# Substitutions in a nanobody against a DUF6894 protein

The target was a DUF6894 domain-containing protein from Bradyrhizobium.

Target sequence: MARYYFDLRDGAELFRDEEGVELPTVRAAEVEAVRALGGLVRDVEPAAEGRDMIIDVRNDDGPVSQVSLVFAINRHGSHS

Starting nanobody, numbered sequentially along the chain: EVQLVESGGGLVQPGGSLTLSCAASGFTFSDYYMAWYRQAPGKKRELVAGISRRGRTNYMDSVKGRFTISRDNAKNSVYLQMNSLRAEDTAVYYCAAGRLLMFLVDYWGQGTLVTVSS

In silico complex, binder last:
């Protein structure tokens, strides 16, 4: 068990995690970061052109992993 | 069953203030991160403010110094004090709860509308 911290970068916005959560492995922390990014895309309407989101995973010794999600919406043709 | 019920929204003039409340039930409130999100028409739903289980707070840059999130574990409630309101703050505001992470949302409220207009 170690304490992991999850900082979210959503475009220009940064949300630092100063409390953290106890997880058994770095892989468990990476799984939770992936779940958080997927949920944000599913549960929150993405921007029209796309969205860049990054979670920086840290432990008490410093940075451990970075998990990112990038997508774009490319529209072909027009409707009027 | 889990419920998050927002209240306190309404029409307010620019520069005015509102306090949003969210009453929670159906889970152990003190074990959850709580947050406020907002969504304006045609825009993404965005994280506005979050508060950890131990009371540590985070804010989006555009609301820092104007908005204050707080929680009362005895009342199973989270609040958003909104001061110096601007037209760009107009949105539906949603209460959110997450057990593991502030931005891993397990439960959403139904939303309360805040309109900032003269």
């Amino acid at each position: 068990m170690a304490r992991y911290y999850f900082d979210l970068r959503d475009g220009a916005e940064l949300f630092r995690d100063e409390e953290g959560v106890e997880l058994p492995t770095v892989r468990a922390a990476e799984v939770e970061a992936v779940r958080a990014l997927g949920g944000l895309v599913r549960d929150v309407e993405p921007a029209a052109e796309g969205r860049d989101m990054i979670i920086d995973v840290r432990n008490d010794d410093g940075p451990v992993s970075q998990v990112s999600l990038v997508f774009a919406i490319n529209r072909h043709g027009s409707h009027s | 069953e889990v419920q998050l019920v927002e209240s306190g929204g309404g029409l307010v003039q620019p520069g005015g203030s509102l306090t949003l409340s969210c009453a929670a039930s159906g889970f152990t409130f003190s074990d959850y991160y709580m947050a406020w999100y907002r969504q304006a028409p045609g825009k993404k739903r965005e994280l506005v403010a979050g508060i950890s289980r131990r009371g540590r707070t985070n804010y989006m840059d555009s609301v820092k110094g104007r908005f204050t999130i707080s929680r009362d574990n005895a009342k199973n409630s989270v609040y958003l004090q909104m001061n110096s309101l601007r037209a760009e703050d107009t949105a539906v505001y949603y209460c959110a709860a997450g057990r593991l992470l502030m931005f891993l949302v397990d439960y959403w409220g139904q939303g309360t509308l805040v309109t900032v207009s003269s």

Every structure, gain, loss and unchanged result described here was estimated by computation rather than measured.

## Round 1: L101H

Leu101, in the binder's CDR3 loop, rested against target Phe6. Replacing it with histidine was predicted to be harmful, so the starting design remained the incumbent, the best design so far.

His101 lay against target Asp17 instead, while binder Phe103 lost target Ala36 and Ile55 and picked up Phe15. The more polar side chain probably disturbed the loop's fit on a hydrophobic patch.

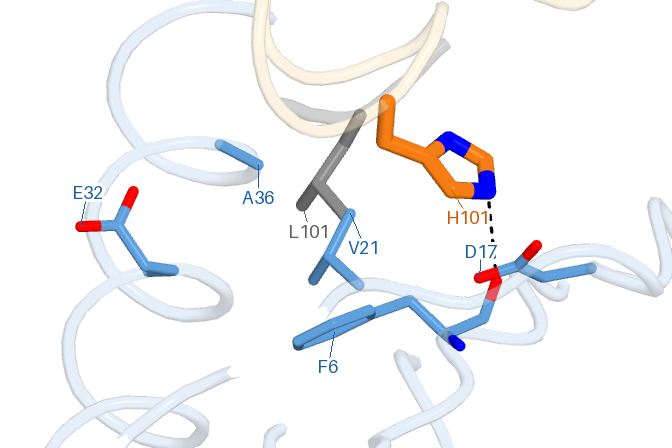
L101H near target Phe6 and Asp17, with the old side chain gray, the new one orange and target residues blue. The close-ups each come from a single predicted structure, whose polar contacts are dashed; a bond that most other predictions lack is treated as absent in the text.

## Round 2: R53H

Binder Arg53, in CDR2, formed a salt bridge and a backbone hydrogen bond with target Glu19, and also hydrogen-bonded to the backbone of Gly20. Histidine here was predicted to be helpful, and R53H was carried forward.

His53 only grazed Glu19, but binder Tyr33, Tyr37 and Lys44 gained packing against target Glu19, Leu40 and Arg51, respectively. Giving up local polar bonds may have let the wider interface settle more closely.

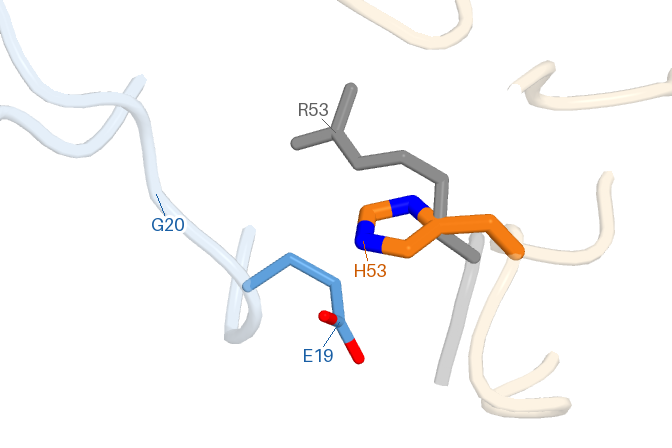
R53H beside target Glu19 and Gly20.

## Round 3: F103L

Phe103 of CDR3 sat among target Phe6, Leu8, Ala36 and Ile55. The change to leucine was predicted to be very harmful.

The variant could not be placed reliably on the target. Leucine is also hydrophobic, so the missing feature was probably the ring's size and flat shape.

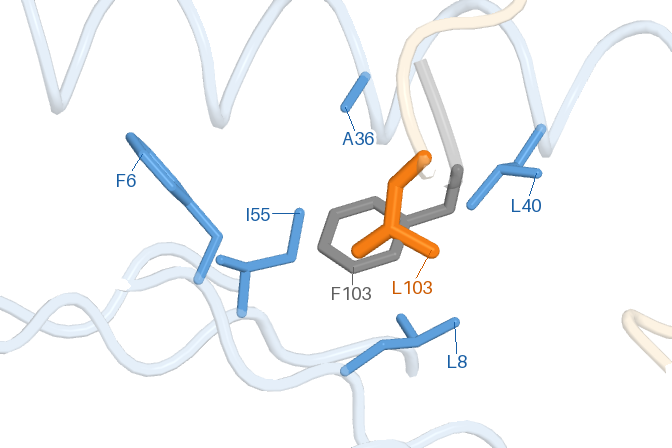
F103L among target Phe6, Leu8, Ala36 and Ile55.

## Round 4: R56Y and L101F

Tyrosine replaced CDR2 Arg56, which had a salt bridge to target Glu19, and phenylalanine replaced binder Leu101, which touched target Phe6. Together they were predicted to be harmful.

Tyr56 lay against target Glu18 and Glu19, and Phe101 reached Glu32 and Ala36 as well as Phe6. Losses elsewhere, including the salt bridge from binder Lys44 to target Asp10, may have outweighed this packing, though neither substitution could be blamed alone.

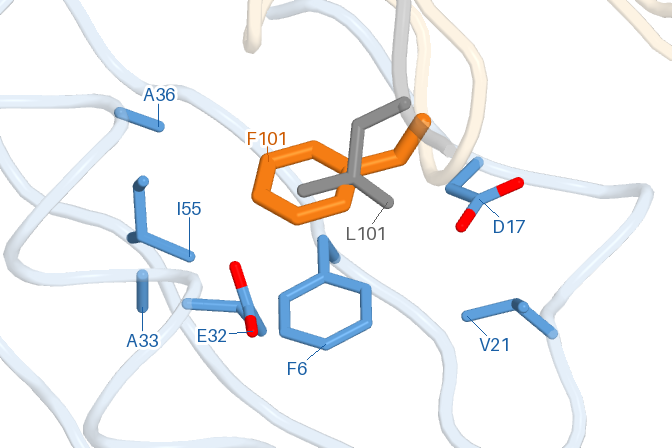
L101F near target Phe6, Glu32 and Ala36.

## Round 5: L101P and L104M

Two CDR3 leucines changed: Leu101, against target Phe6, became proline, and Leu104, against Arg35 and Ala36 on the target's helix, became methionine. The pair was predicted to be severely harmful.

No dependable model of the complex emerged. Proline restricts the backbone and may have distorted the loop, but its effect was not separated from that of methionine.

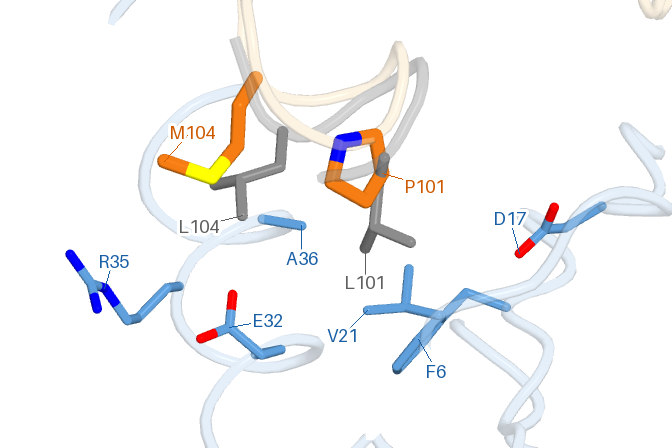
L101P and L104M with target Phe6, Arg35 and Ala36.

## Round 6: L101I

Binder Leu101, still in contact with target Phe6, was exchanged for its isomer isoleucine. This was predicted to be harmless but brought no gain, and the incumbent stayed.

Ile101 kept the Phe6 contact, suggesting that the site tolerated different branching when size and hydrophobicity were preserved.

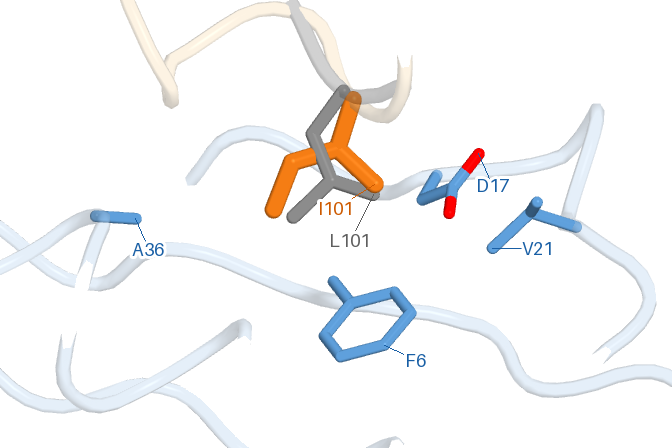
L101I near target Phe6, Val21 and Ala36.

## Round 7: S52L

The small Ser52 of CDR2 sat against target Glu19 and hydrogen-bonded to it. Leucine in its place was predicted to be highly harmful.

The binder's position became uncertain. A leucine side chain cannot donate a hydrogen bond, and its bulk probably crowded the glutamate as well.

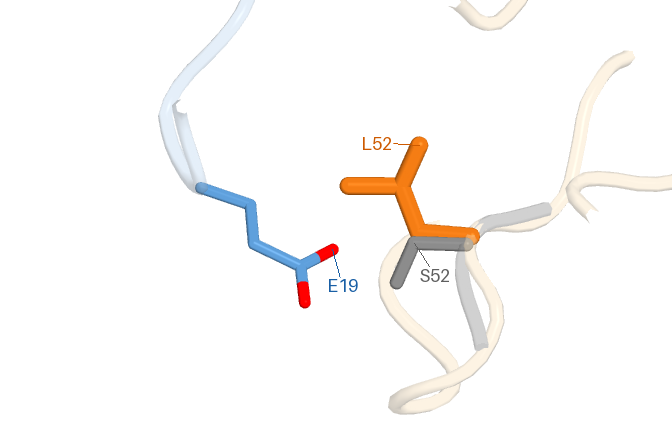
S52L beside target Glu19.

## Round 8: R56Y

Binder Arg56, the salt-bridge partner of target Glu19, became tyrosine, this time with no second substitution. The prediction was a harmless change, roughly level with the incumbent, and arginine was kept.

Tyr56 covered target Glu18 and Glu19, and binder His53 gained a hydrogen bond to Glu19, perhaps offsetting the lost salt bridge and some lost framework packing. The harm in round 4 therefore seemed to come from L101F or from the combination.

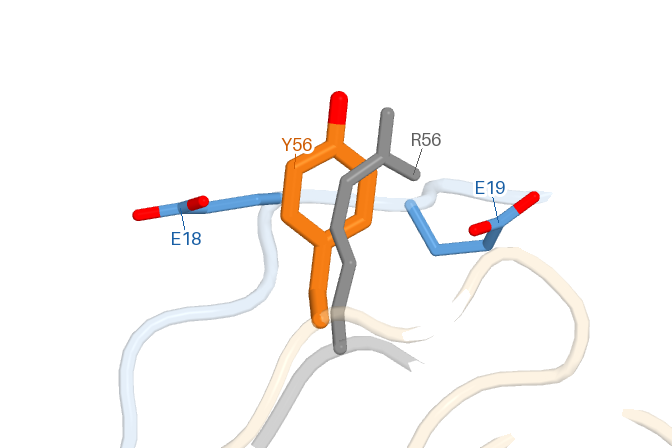
R56Y beside target Glu18 and Glu19.

## Round 9: Y33N

In CDR1, Tyr33 leaned on target Glu19. Shrinking it to asparagine was predicted to be neutral, leaving the incumbent in place.

Asn33 made no consistent contact with the target, so the tyrosine's packing apparently contributed little.

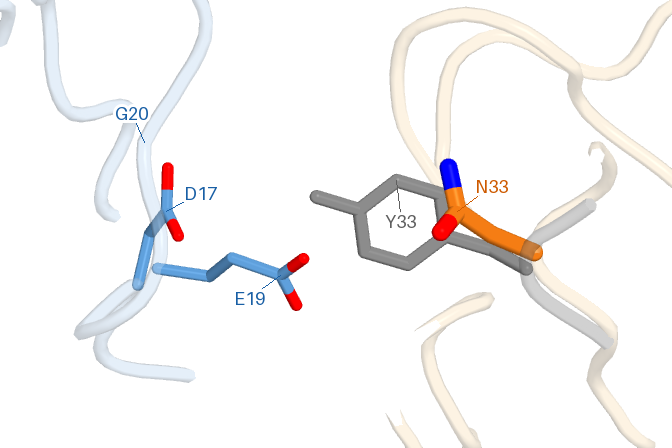
Y33N near target Asp17, Glu19 and Gly20.

## Round 10: F103P

Proline replaced binder Phe103, removing the ring that touched target Phe6, Leu8, Ala36 and Ile55. It was predicted to be harmful.

The binder shifted, with Pro103 meeting target Leu8 and Phe15. Binder Arg99 gained a salt bridge to target Glu32, while binder Lys44 lost its bridge to Asp10. The rearrangement may have partly compensated for the missing ring, which would explain why proline cost less than leucine.

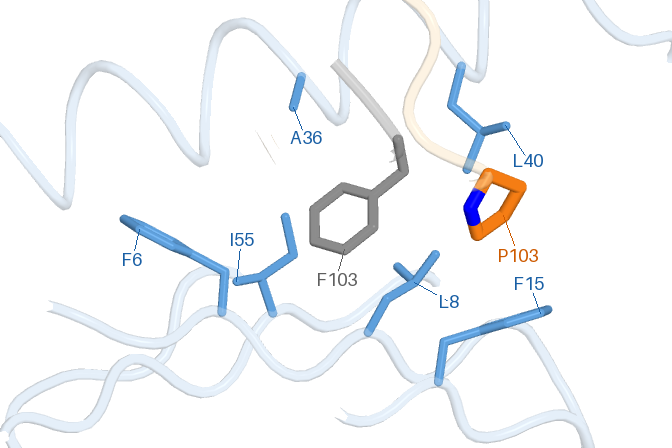
F103P among target Phe6, Leu8, Phe15 and Ile55.

## Round 11: N58I and L100F

Asn58 of CDR2, hydrogen-bonded to the backbone of target Arg16, became isoleucine, while Leu100 of CDR3, against target Glu32, became phenylalanine. This combination was predicted to be very harmful.

Ile58 touched target Phe15, and Phe100 touched Val21. These hydrophobic contacts may have been poor compensation for the lost hydrogen bond, although either substitution could have been responsible.

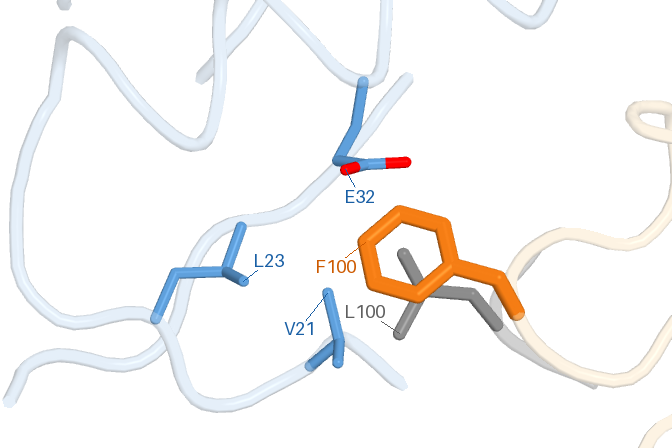
L100F near target Val21, Leu23 and Glu32.

## Round 12: Y59G and L104D

Glycine replaced CDR2 Tyr59, which only brushed target Phe15, and aspartate replaced binder Leu104, which lay on target Arg35 and Ala36. The predicted effect was harmful.

Binder Asp104 and Asp106 both formed salt bridges with Arg35, but Asp104 also sat near the negatively charged target Glu32. Gly59 remained at the fringe of the interface. Charge repulsion, a CDR2 loosened by glycine, or both could explain the loss.

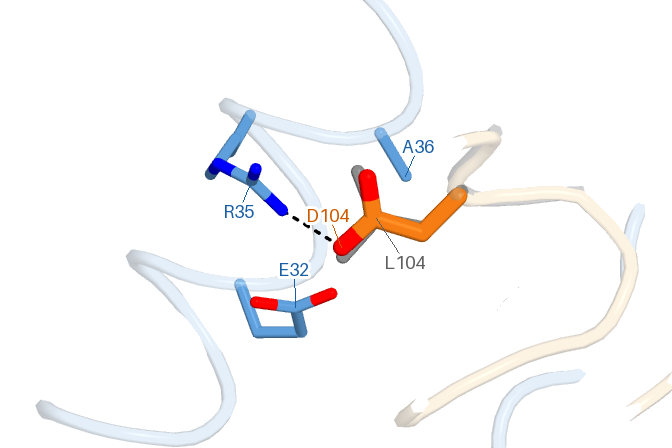
L104D beside target Glu32, Arg35 and Ala36.

## Round 13: F103W

Binder Phe103, nestled among target Phe6, Leu8, Ala36 and Ile55, was enlarged to tryptophan. Predicted to be helpful, F103W joined R53H in the incumbent.

Trp103 spread across target Phe6, Asp7, Leu8, Phe15 and Asp17 and hydrogen-bonded to the backbone of Phe6. Its indole probably suited these strands because it combines a broad aromatic face with a hydrogen-bond donor that phenylalanine lacks.

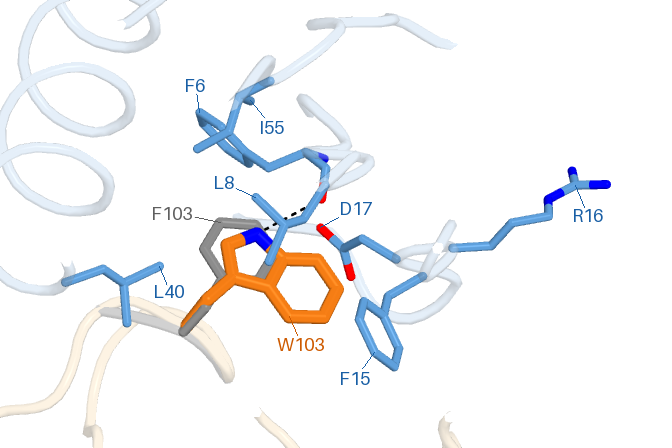
F103W among target Phe6, Leu8, Phe15 and Asp17.

## Round 14: L101F and L104R

Binder Leu101, on target Phe6, became phenylalanine, and binder Leu104, on target Arg35 and Ala36, became arginine. The pair was predicted to be helpful, and both were carried forward.

Phe101 contacted target Phe6, Glu32 and Ala36. Arg104 kept the helix packing and added a salt bridge to Glu32, despite the nearby positive charge of Arg35. Its long side chain may have served both roles. Because L101F had also appeared in a harmful pair, its own contribution remained uncertain.

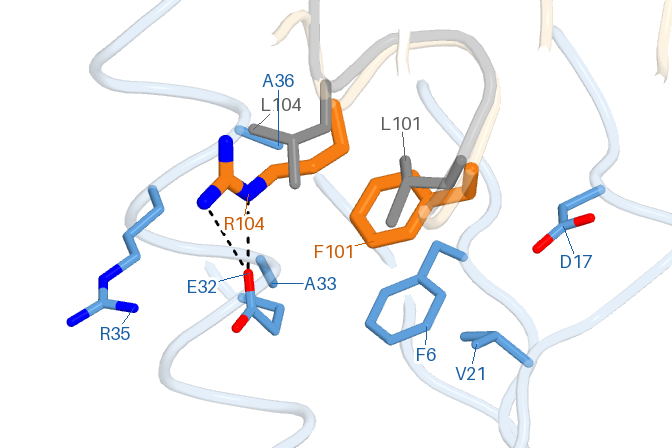
L101F and L104R with target Phe6, Glu32, Arg35 and Ala36.

## Round 15: L100V and V105W

Within CDR3, Leu100, against target Glu32, was shortened to valine, and Val105, scarcely reaching target Leu40, was enlarged to tryptophan. The result was predicted to be strongly harmful.

No trustworthy arrangement of the complex was found. Tryptophan may have lacked room, or valine may have removed support from the loop.

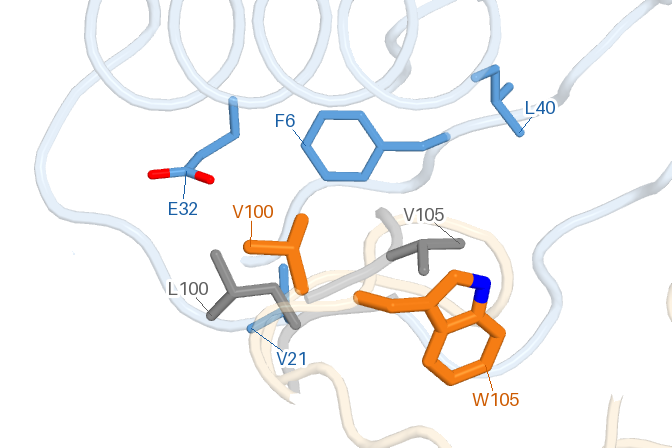
L100V and V105W near target Glu32 and Leu40.

## Round 16: W103N

Binder Trp103 hydrogen-bonded to the backbone of target Phe6 and covered neighboring residues including Leu8, Phe15 and Ile55. Asparagine at this position was predicted to be very harmful.

The variant had no reliable placement. Asparagine can also donate a hydrogen bond, so that ability seemed insufficient without the large aromatic surface.

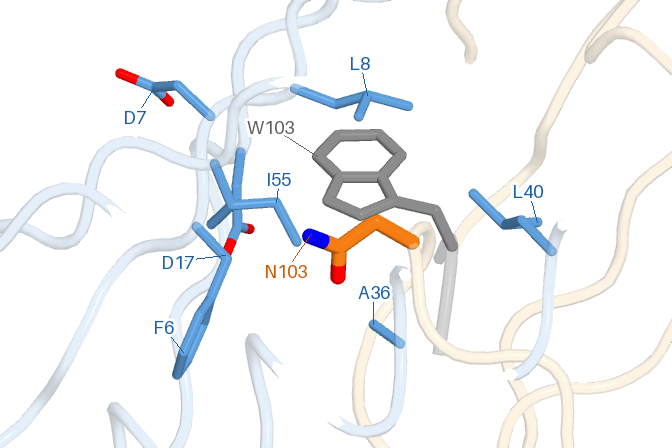
W103N laid onto the earlier design's pose, with target Phe6, Leu8 and Ile55.

## Round 17: Y33H and R104L

Histidine replaced binder Tyr33, next to target Glu19, while binder Arg104, salt-bridged to target Glu32, reverted to leucine. These substitutions were predicted to be severely harmful.

His33 hardly met Glu19, and Leu104 touched target Glu32, Arg35 and Ala36 without the salt bridge. Framework Gln39 and Gly42 also lost hydrogen bonds to the target's backbone. Since position 33 had tolerated asparagine, losing the arginine was the likelier cause, although it was not tested alone.

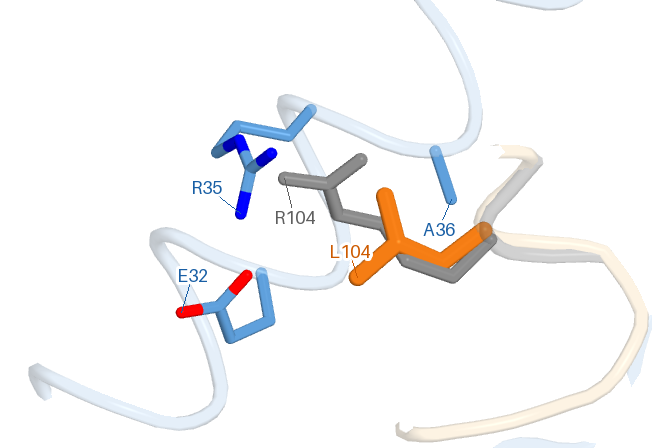
R104L beside target Glu32, Arg35 and Ala36.

## Round 18: F101E

Binder Phe101 lay against target Phe6, Glu32 and Ala36. Introducing glutamate was predicted to be highly harmful, and the incumbent stood.

The complex could not be modelled with confidence. A carboxylate was probably unwelcome on a largely hydrophobic patch bordered by the acidic Asp17 and Glu32 of the target.

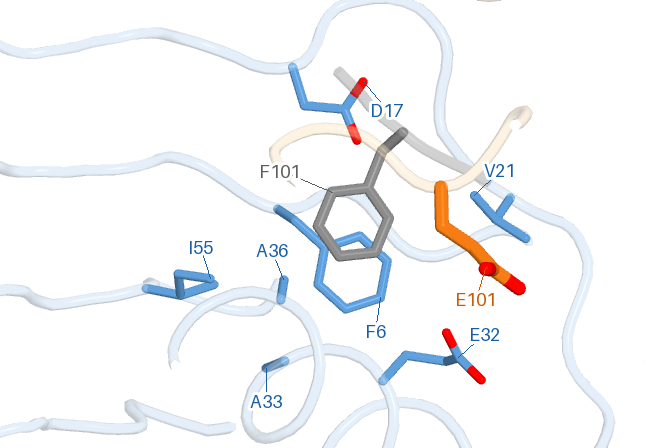
F101E near target Phe6, Asp17, Glu32 and Ala36.

## The design with R53H, L101F, F103W and L104R

The best design overall carried these four substitutions. It was predicted to be far better than the starting nanobody, and its interface was modelled with confidence.

Final sequence: EVQLVESGGGLVQPGGSLTLSCAASGFTFSDYYMAWYRQAPGKKRELVAGISHRGRTNYMDSVKGRFTISRDNAKNSVYLQMNSLRAEDTAVYYCAAGRLFMWRVDYWGQGTLVTVSS

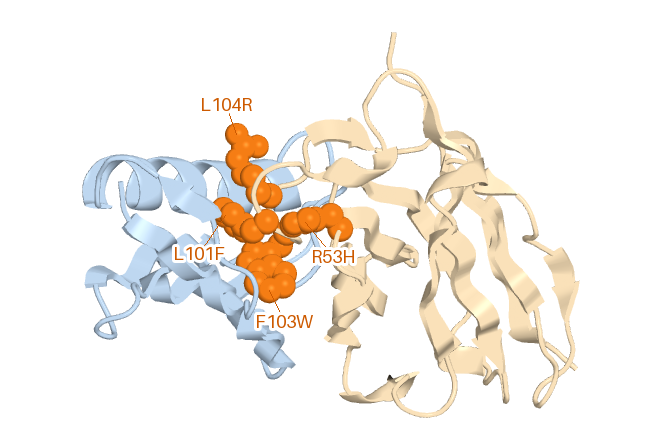
The final complex, with the target pale blue, the binder pale orange and the substituted side chains as orange spheres.

## What this target wants from a binder

The predictions favored a CDR3 anchored by a large aromatic residue at position 103, with tryptophan the best of those tried against target Phe6, Leu8 and Phe15. Binder position 101 suited a hydrophobic side chain. Phenylalanine there helped in partnership with Arg104, which lay along the target's helix and paired with Glu32.

In CDR2, the predictions favored histidine over arginine at position 53 and a small hydrogen-bonding serine at 52, facing target Glu19. They also supported keeping binder Asn58, Leu100 and Val105, though only through paired substitutions. Binder positions 33 and 56 each tolerated a change.

The choices predicted to be worth avoiding were smaller, nonaromatic residues at binder position 103, polar or acidic ones at 101 and hydrophobic bulk at 52. Less certainly, the same applied to proline at 101 and to a negative charge at 104, next to target Glu32.